A tyrosine on one of the target's helices sits beside a short stretch of strand, where a binder can meet both an aromatic ring and exposed backbone. The target is a beta-galactosidase trimerization domain-containing protein from Nonomuraea angiospora, possibly just one domain of it.

Target sequence: MAPNLFLLRDADAAALTAYVRGGGVLVVGPFSGIVDERAHVRTGRFPAPLREVLGASGEEWRPVDDPVRCRWAGGAEFVAHTWTELVAAEGAETVAEFAEGGPAVLRHRAGQGVAWYVATMPEPDALGELTARALADAGVRGVLPDLPPGIEAVRRGDVLFLLNHGSEAARVPLPGPATDLLTGSATGDQVTLAPQAVAALTSEIQL

Starting binder, a 72-residue minibinder with three helices: SFIEKLLEKNSNSNDKIIGFEYFYEMTKQFLKELKERLKRGEDPKKTSKKIKFVKEYIKGLEKSIKLIEKLN

The two are predicted to dock like this:
Amino acid sequence: MAPNLFLLRDADAAALTAYVRGGGVLVVGPFSGIVDERAHVRTGRFPAPLREVLGASGEEWRPVDDPVRCRWAGGAEFVAHTWTELVAAEGAETVAEFAEGGPAVLRHRAGQGVAWYVATMPEPDALGELTARALADAGVRGVLPDLPPGIEAVRRGDVLFLLNHGSEAARVPLPGPATDLLTGSATGDQVTLAPQAVAALTSEIQL
Amino acid sequence: SFIEKLLEKNSNSNDKIIGFEYFYEMTKQFLKELKERLKRGEDPKKTSKKIKFVKEYIKGLEKSIKLIEKLN
Repeated sequence: MAPNLFLLRDADAAALTAYVRGGGVLVVGPFSGIVDERAHVRTGRFPAPLREVLGASGEEWRPVDDPVRCRWAGGAEFVAHTWTELVAAEGAETVAEFAEGGPAVLRHRAGQGVAWYVATMPEPDALGELTARALADAGVRGVLPDLPPGIEAVRRGDVLFLLNHGSEAARVPLPGPATDLLTGSATGDQVTLAPQAVAALTSEIQL
Repeated sequence: SFIEKLLEKNSNSNDKIIGFEYFYEMTKQFLKELKERLKRGEDPKKTSKKIKFVKEYIKGLEKSIKLIEKLN
């Protein structure tokens, strides 16, 4: 595999675009700039074949030596590493920003589907949050009656995902004890979700 | 190509989320490149820090991929 994302053929880009417009969820990472590290100079407008479906274009990437602070639109903070990309939103919603300004995570509805663009390398907890949001976009949802405001519950198989879209911590009652697959931690009869946090719960009982 | 394999897998499995596998492969390639830089003595402190984080990031991607595969 060539390391450069921009080696996409036009047919590949058209197929990915059709996939999203037909209802698929696509997640595109920040690695086009990384593979151009040896090229030294500039990235141009990337990823050109996918620009329309992503609702965004990349203009520049920058390696970083220190952690970079980011913030979800709901206010929750996270840390990213390694490099950042200067991205222009061209229809996409900015769902997380770099502390110093500019979009860090973008989401764009295209046709019946959704495309996500991640302009940096988020810490694992933020990556887990992105995964949960992409699953929600894909219609992987369960229903718990009487959820606290801002909490979304999504059931797939034996796993219950809980997402806190709000700006405040929320306590979610559970029908019984569960294990959070993302952290390995056990719960009792409830789980507390920080703002923008996610849990992926499994249990011997149906939650 | 990797993209062809990704699209073929989606066509056969009805996956509703794709792209994390591409992250995973590209990040593994970046890790290999960082290890080569370390062998050449390029910025050993900075390179070692990046390697440490990138290894953790790869493990996070593996968890996400496994979770998506389990639930798709």

All structures and binding outcomes described here are computational predictions, not measurements.

That tyrosine is the target's Tyr19. The binder loop between helices 1 and 2 runs past it and pairs with the target strand at Val25 and Val27. Each step makes substitutions in the reference, the best binder so far, which is initially the starting design.

## Step 1: Lys16 and Ile18

The substitutions are p.Lys16Leu and p.Ile18Val. Binder Lys16 hydrogen-bonds through its backbone to target Tyr19 and Val25, and lies near the like-charged target Arg156. Binder Ile18 packs against target Tyr19 and Leu26 while pairing with the strand.

The variant ranks lower and is dropped. Val18 keeps the old contacts, but Leu16 loses the Val25 bond and binder Ile17 loses its bond to Tyr19. Weaker backbone pairing may outweigh the relief of charge repulsion.

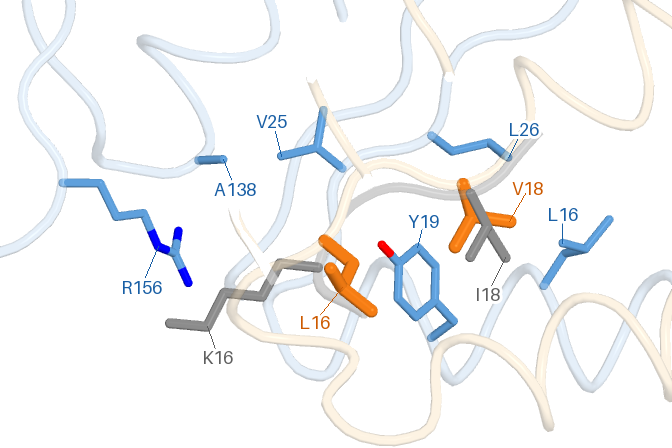
The p.Lys16Leu and p.Ile18Val sites near target Tyr19, Val25 and Leu26, with old side chains gray, new ones orange and target residues blue. Only one of the repeated predictions is pictured each time, with dashes for its possible hydrogen bonds; only those that persist from model to model count as bonds in the text.

## Step 2: Lys50 and Ser64

Helix 3 receives p.Lys50Asn and p.Ser64Leu. Binder Lys50 only grazes target Val64 and Asp65, whereas binder Ser64 packs and hydrogen-bonds with target Thr131.

This is a far poorer predicted binder, so the reference stays. No reliable pose emerges. Leucine cannot make serine's side-chain hydrogen bond and needs more room, though either substitution could be responsible.

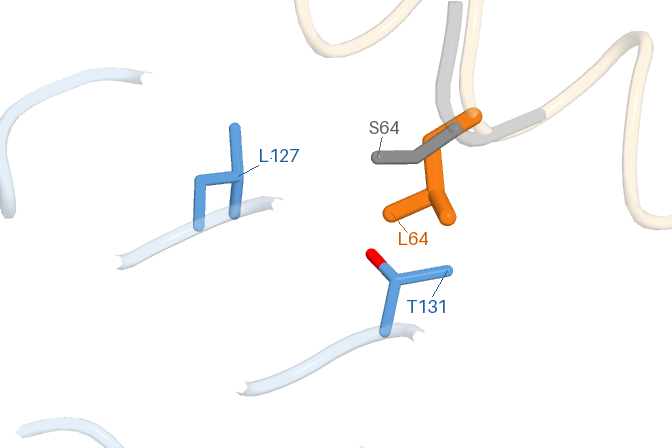
The p.Ser64Leu substitution, laid onto the earlier pose, beside target Leu127 and Thr131.

## Step 3: Ile17 and Met26

Here p.Ile17Tyr accompanies p.Met26Trp. Binder Ile17 bonds through its backbone to target Tyr19 and nestles among target Val25, Ala134, Leu135 and Ala138. Binder Met26, in helix 2, touches target Pro3 and Asn4.

The pair scores far below the reference and is discarded. The binder's placement becomes uncertain, perhaps because one or both large rings cannot fit.

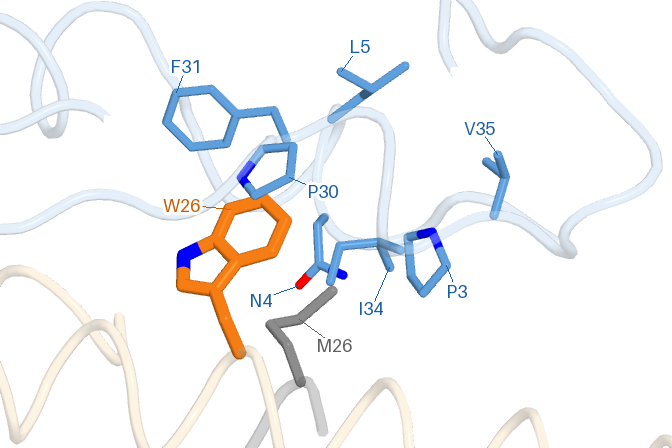
The p.Met26Trp site near target Pro3, Asn4 and Phe31.

## Step 4: Phe30

In helix 2, p.Phe30Tyr adds a hydroxyl to a ring resting against target Ile34 and Thr82.

The ranking is about level, and phenylalanine stays. Tyr30 keeps both contacts and reaches target Trp83, while binder Ile3 loses target Leu8. Either ring seems acceptable.

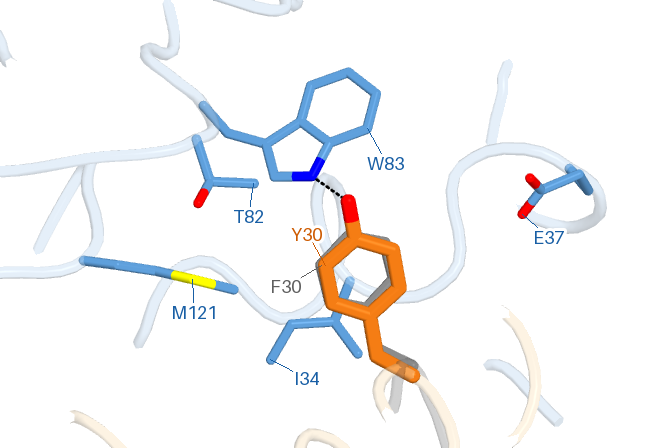
The p.Phe30Tyr substitution among target Ile34, Thr82 and Trp83.

## Step 5: Tyr22

Also in helix 2, p.Tyr22Leu replaces a ring that leans on target Leu5.

Predicted binding hardly changes, and the reference stands. Leu22 touches target Phe31 instead, so one nonpolar contact may substitute for another.

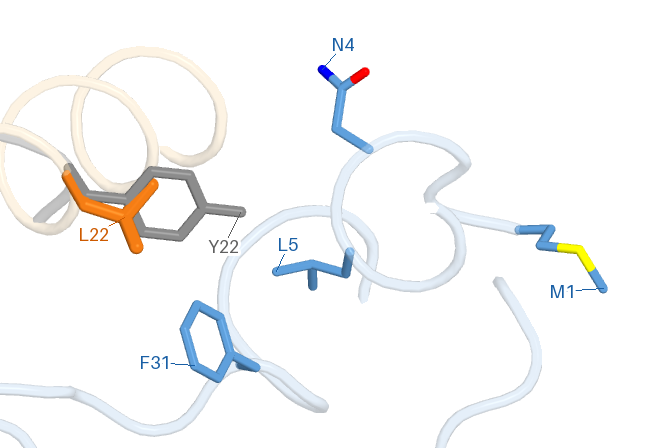
The p.Tyr22Leu site with target Leu5 and Phe31.

## Step 6: Ile17 and Lys46

This step combines p.Ile17Val and p.Lys46Leu. Binder Ile17 occupies the nonpolar patch between target Val25 and Leu135. Binder Lys46, in helix 3, packs against target Asp65 and forms a salt bridge with it.

The result is a better predicted binder, and both substitutions enter the reference. Val17 retains target Val25, Ala134 and Leu135 but loses Ala138 and the Tyr19 bond. Leu46 still touches Asp65, without the salt bridge. These losses do not explain the gain, and neither substitution can be credited alone.

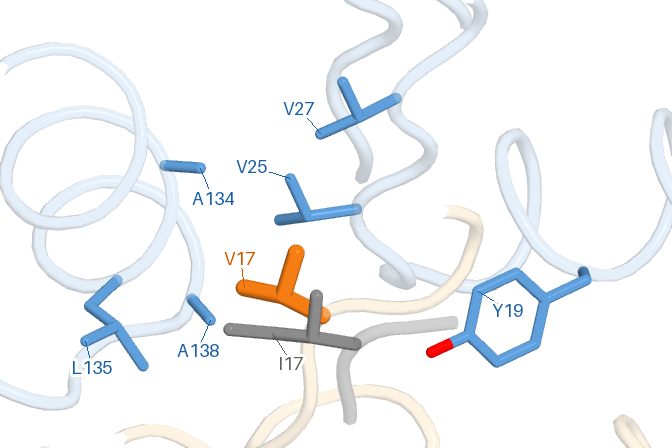
The p.Ile17Val substitution beside target Val25, Ala134 and Leu135.

## Step 7: Leu46 and Gly60

Helix 3 takes p.Leu46Tyr and p.Gly60Phe. Binder Leu46 rests on target Asp65, and binder Gly60 scarcely reaches target Leu127.

The design ranks lower and is set aside. The pose shifts, with Tyr46 hydrogen-bonding to target Glu37 and Phe60 lying against target Met121, Pro122 and Leu127. Binder Phe20 loses target Leu130 and Thr131, suggesting that the added bulk displaces useful packing.

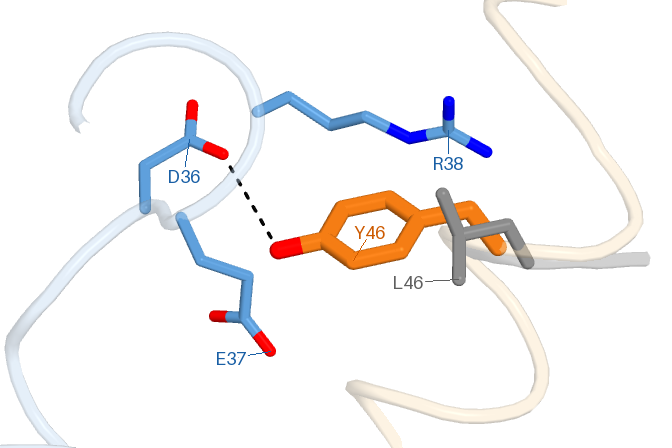
The p.Leu46Tyr site near target Asp36, Glu37 and Arg38, with the old binder laid onto the new pose.

## Step 8: Ile3

In helix 1, p.Ile3Leu reshapes a side chain touching target Asp12 and Leu16.

It scores about even with the reference and is not retained. Leu3 trades target Leu16 for Leu8, apparently an equivalent exchange.

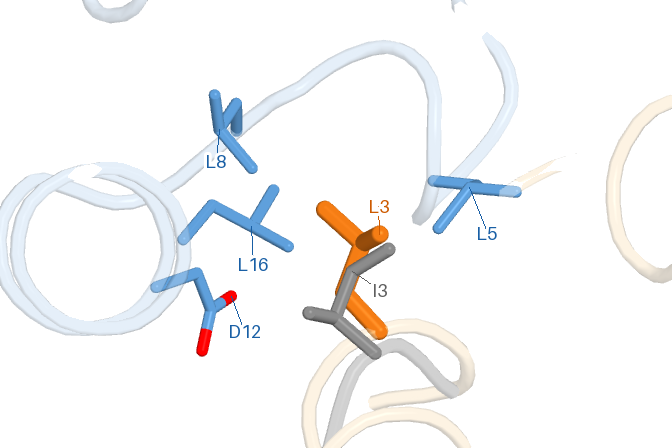
The p.Ile3Leu substitution near target Leu8, Asp12 and Leu16.

## Step 9: Gly19

The loop substitution p.Gly19Ile puts a branched side chain where glycine lightly brushes target Leu26 and Val27.

The variant ranks far lower, so glycine remains. Ile19 makes only marginal contact with target Val27, and binder Val17 comes away from target Val25 and Ala134. Glycine's small size or backbone freedom probably lets the loop seat properly.

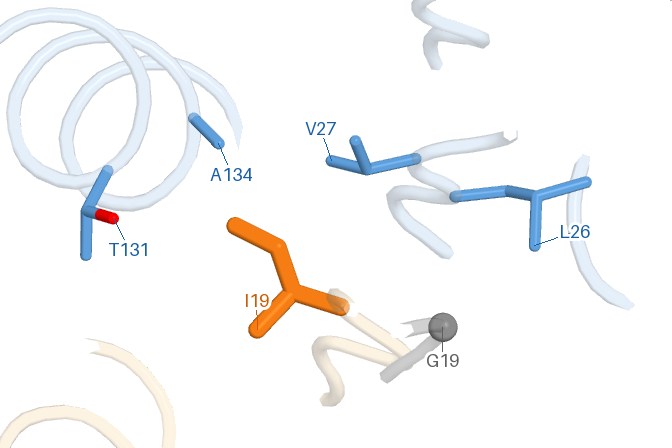
The p.Gly19Ile site beside target Leu26 and Val27.

## Step 10: Leu7

With p.Leu7Glu, a charge replaces a helix 1 leucine that contacts target Ala15, Leu16 and Tyr19.

The two designs rank about equally, and the reference is unchanged. The pose shifts and Glu7 finds no lasting partner, so this leucine's packing may contribute less than its contacts suggest.

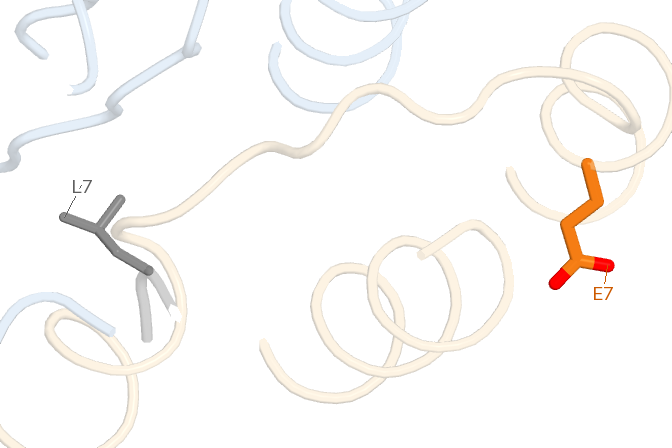
The p.Leu7Glu site, with the old binder laid onto the new pose and no target residue close enough to draw.

## Step 11: Ile18 and Ser64

Next come p.Ile18Phe and p.Ser64Ile. Binder Ile18 lies against target Tyr19 and Leu26, and binder Ser64 hydrogen-bonds to target Thr131.

The combination scores far below the reference and is dropped. Phe18 adds a contact with target Leu16, and Ile64 touches target Leu127 and Thr131 but loses the hydrogen bond. The resemblance to step 2 suggests a preference for serine, although neither step isolates it.

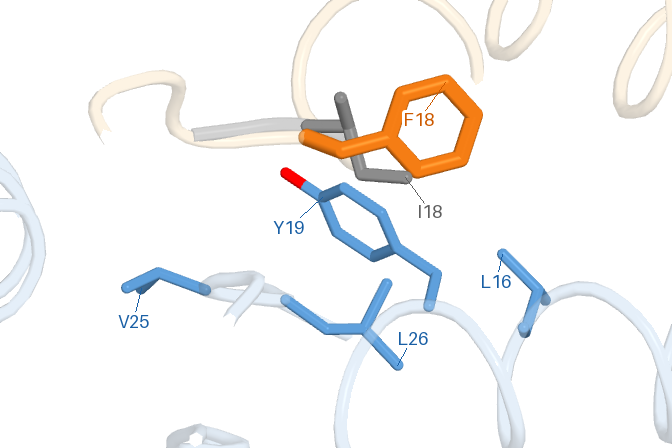
The p.Ile18Phe substitution among target Leu16, Tyr19, Val25 and Leu26.

## Step 12: Glu33

In helix 2, p.Glu33Leu removes a charge that only skims target Arg38.

The ranking barely moves, and glutamate stays. Leu33 has no persistent target contact, which suggests a peripheral position.

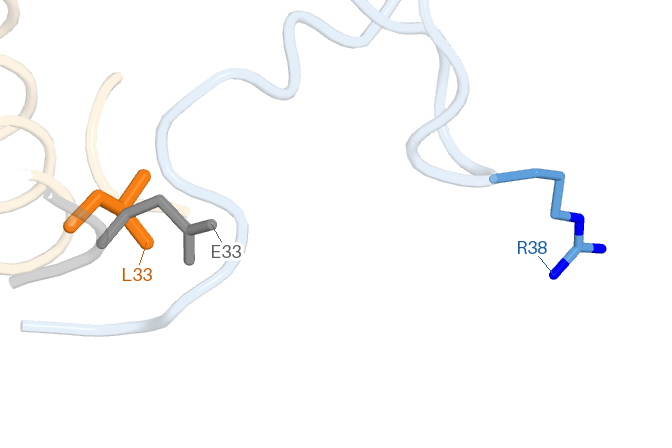
The p.Glu33Leu site near target Arg38.

## Step 13: Phe23 and Lys49

This step pairs p.Phe23Asn with p.Lys49Arg. Binder Phe23, in helix 2, covers target Val27, Val28 and Gly29. Binder Lys49, in helix 3, hydrogen-bonds to the backbone of target Asp65 and forms a salt bridge with target Asp66.

The variant ranks higher and becomes the reference. Asn23 touches only Gly29, while Arg49 preserves both of lysine's interactions. Binder Lys50 gains a salt bridge to target Asp65, and binder Phe30 reaches target Met121. Closer engagement of the acidic loop may help, but the two substitutions' effects cannot be separated.

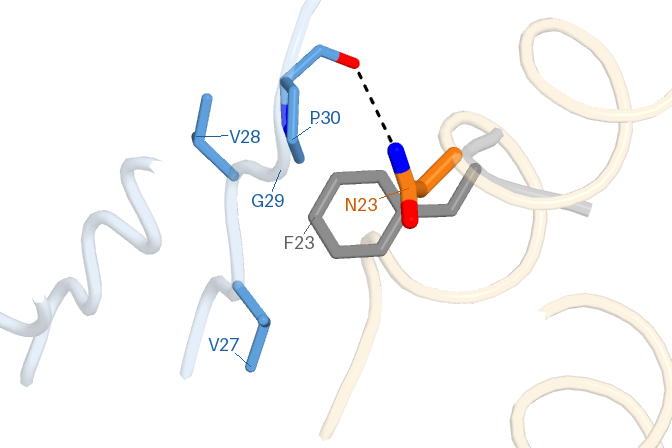
The p.Phe23Asn substitution beside target Val27, Val28 and Gly29.

## Step 14: Asp15

In the binder loop, p.Asp15Leu replaces an aspartate with no stable target contact in the reference.

The design scores above the reference and takes its place. Leu15 packs against target Leu135 and Val140, while binder Asn10 and the backbone of binder Val17 gain hydrogen bonds to target Tyr19. Leucine probably covers a nonpolar patch poorly suited to a carboxylate, steadying the loop.

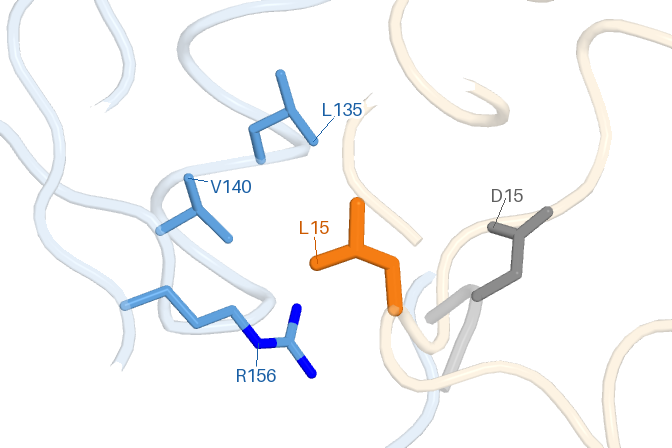
The p.Asp15Leu site near target Leu135, Val140 and Arg156, with the old binder laid onto the new pose.

## Step 15: Ile18 and Thr27

Both p.Ile18Val and p.Thr27Ser remove a methyl group. Binder Ile18 contacts target Tyr19 and Leu26, while binder Thr27, in helix 2, grazes target Phe31 and Met121.

This is a poorer predicted binder and is not kept. Both residues retain their partners, so the contacts offer no explanation. Valine also appears in step 1, hinting that isoleucine fills the space better.

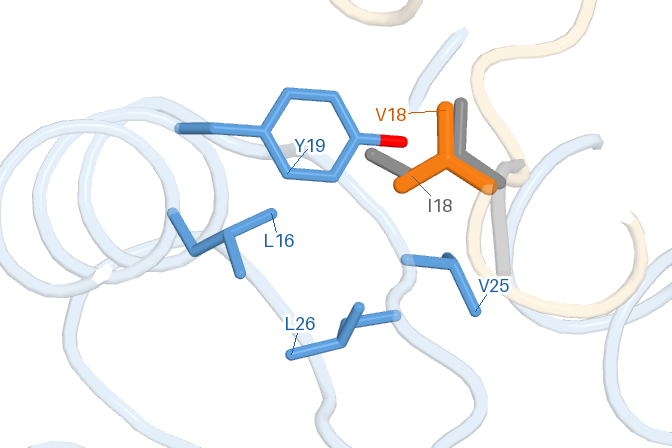
The p.Ile18Val substitution beside target Tyr19 and Leu26.

## Step 16: Glu33 and Gly60

Here p.Glu33Phe joins p.Gly60Ala. Binder Glu33 now just brushes target Ala2, and binder Gly60 does the same to target Leu127.

The variant scores roughly level with the reference, which stays. Phe33 finds no consistent partner, and Ala60 touches target Pro124. Position 60 seems to accommodate a methyl group, though perhaps not the ring of step 7.

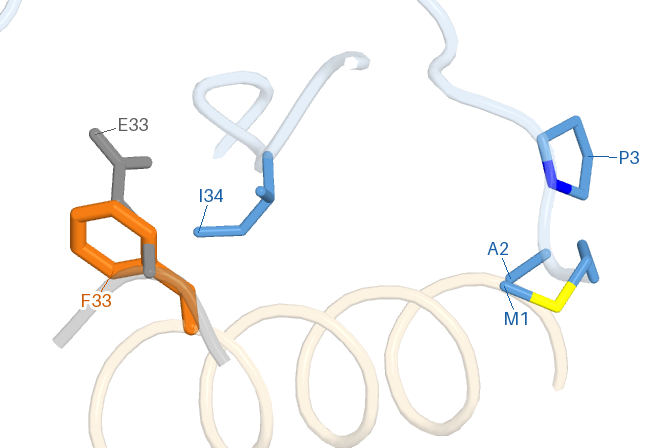
The p.Glu33Phe site near target Ala2, Pro3 and Ile34.

## Step 17: Phe20 and Leu61

The substitutions are p.Phe20Leu in helix 2 and p.Leu61Ala in helix 3. Binder Phe20 packs against target Val27 and Thr131, and binder Leu61 against target Leu127.

The design ranks far lower and is discarded. Both smaller side chains barely reach the target, the pose shifts, and binder Asn10 and Val17 lose their bonds to target Tyr19. Together, the larger residues probably fill space that holds the binder in position.

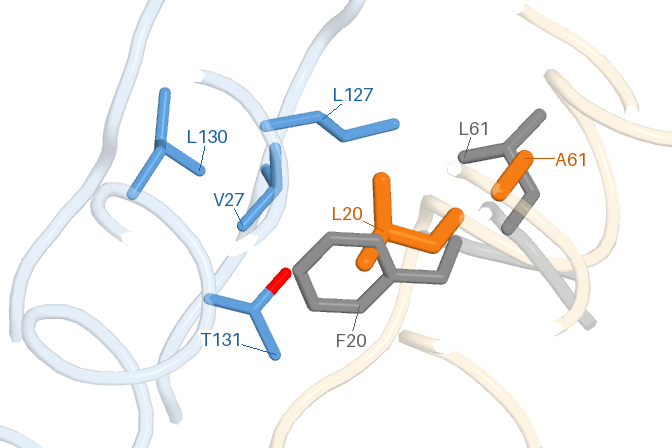
The p.Phe20Leu and p.Leu61Ala substitutions near target Val27, Leu127 and Thr131.

## The resulting design

The best design overall comes from step 14 and carries p.Asp15Leu, p.Ile17Val, p.Phe23Asn, p.Lys46Leu and p.Lys49Arg. It is a far better predicted binder than the start, with a confidently modelled interface.

Final sequence: SFIEKLLEKNSNSNLKVIGFEYNYEMTKQFLKELKERLKRGEDPKLTSRKIKFVKEYIKGLEKSIKLIEKLN

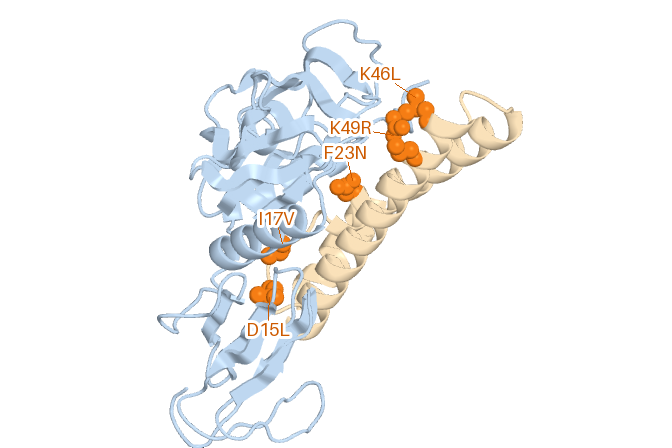
The whole final complex, with the target pale blue, the binder pale orange and side chains that differ from the start as orange spheres.

## What this target asks of a binder

The predictions favor a binder loop whose backbone pairs with target Val25 and Val27 and hydrogen-bonds to target Tyr19. In that loop they favor leucine at 15 against target Leu135 and Val140, a compact branched residue at 17, isoleucine at 18 and glycine at 19. Of these, only positions 15 and 19 are tested alone.

Along the target helix bearing Leu127 and Thr131, they favor substantial nonpolar side chains at binder positions 20 and 61, with a small hydrogen-bonding serine at 64. The target's acidic Asp65 and Asp66 are matched by binder Arg49 and Lys50, although a positive charge at binder position 46 appears dispensable. Binder positions 3, 7, 22, 30 and 33 tolerate the alternatives tried.

The predictions argue against bulk at binder position 19 and, less certainly because the substitutions come in pairs, at 17, 18, 26, 46, 60 and 64. They also caution against shrinking 20 and 61 together. Extra contacts are not enough, especially when they disturb the loop or packing already in place.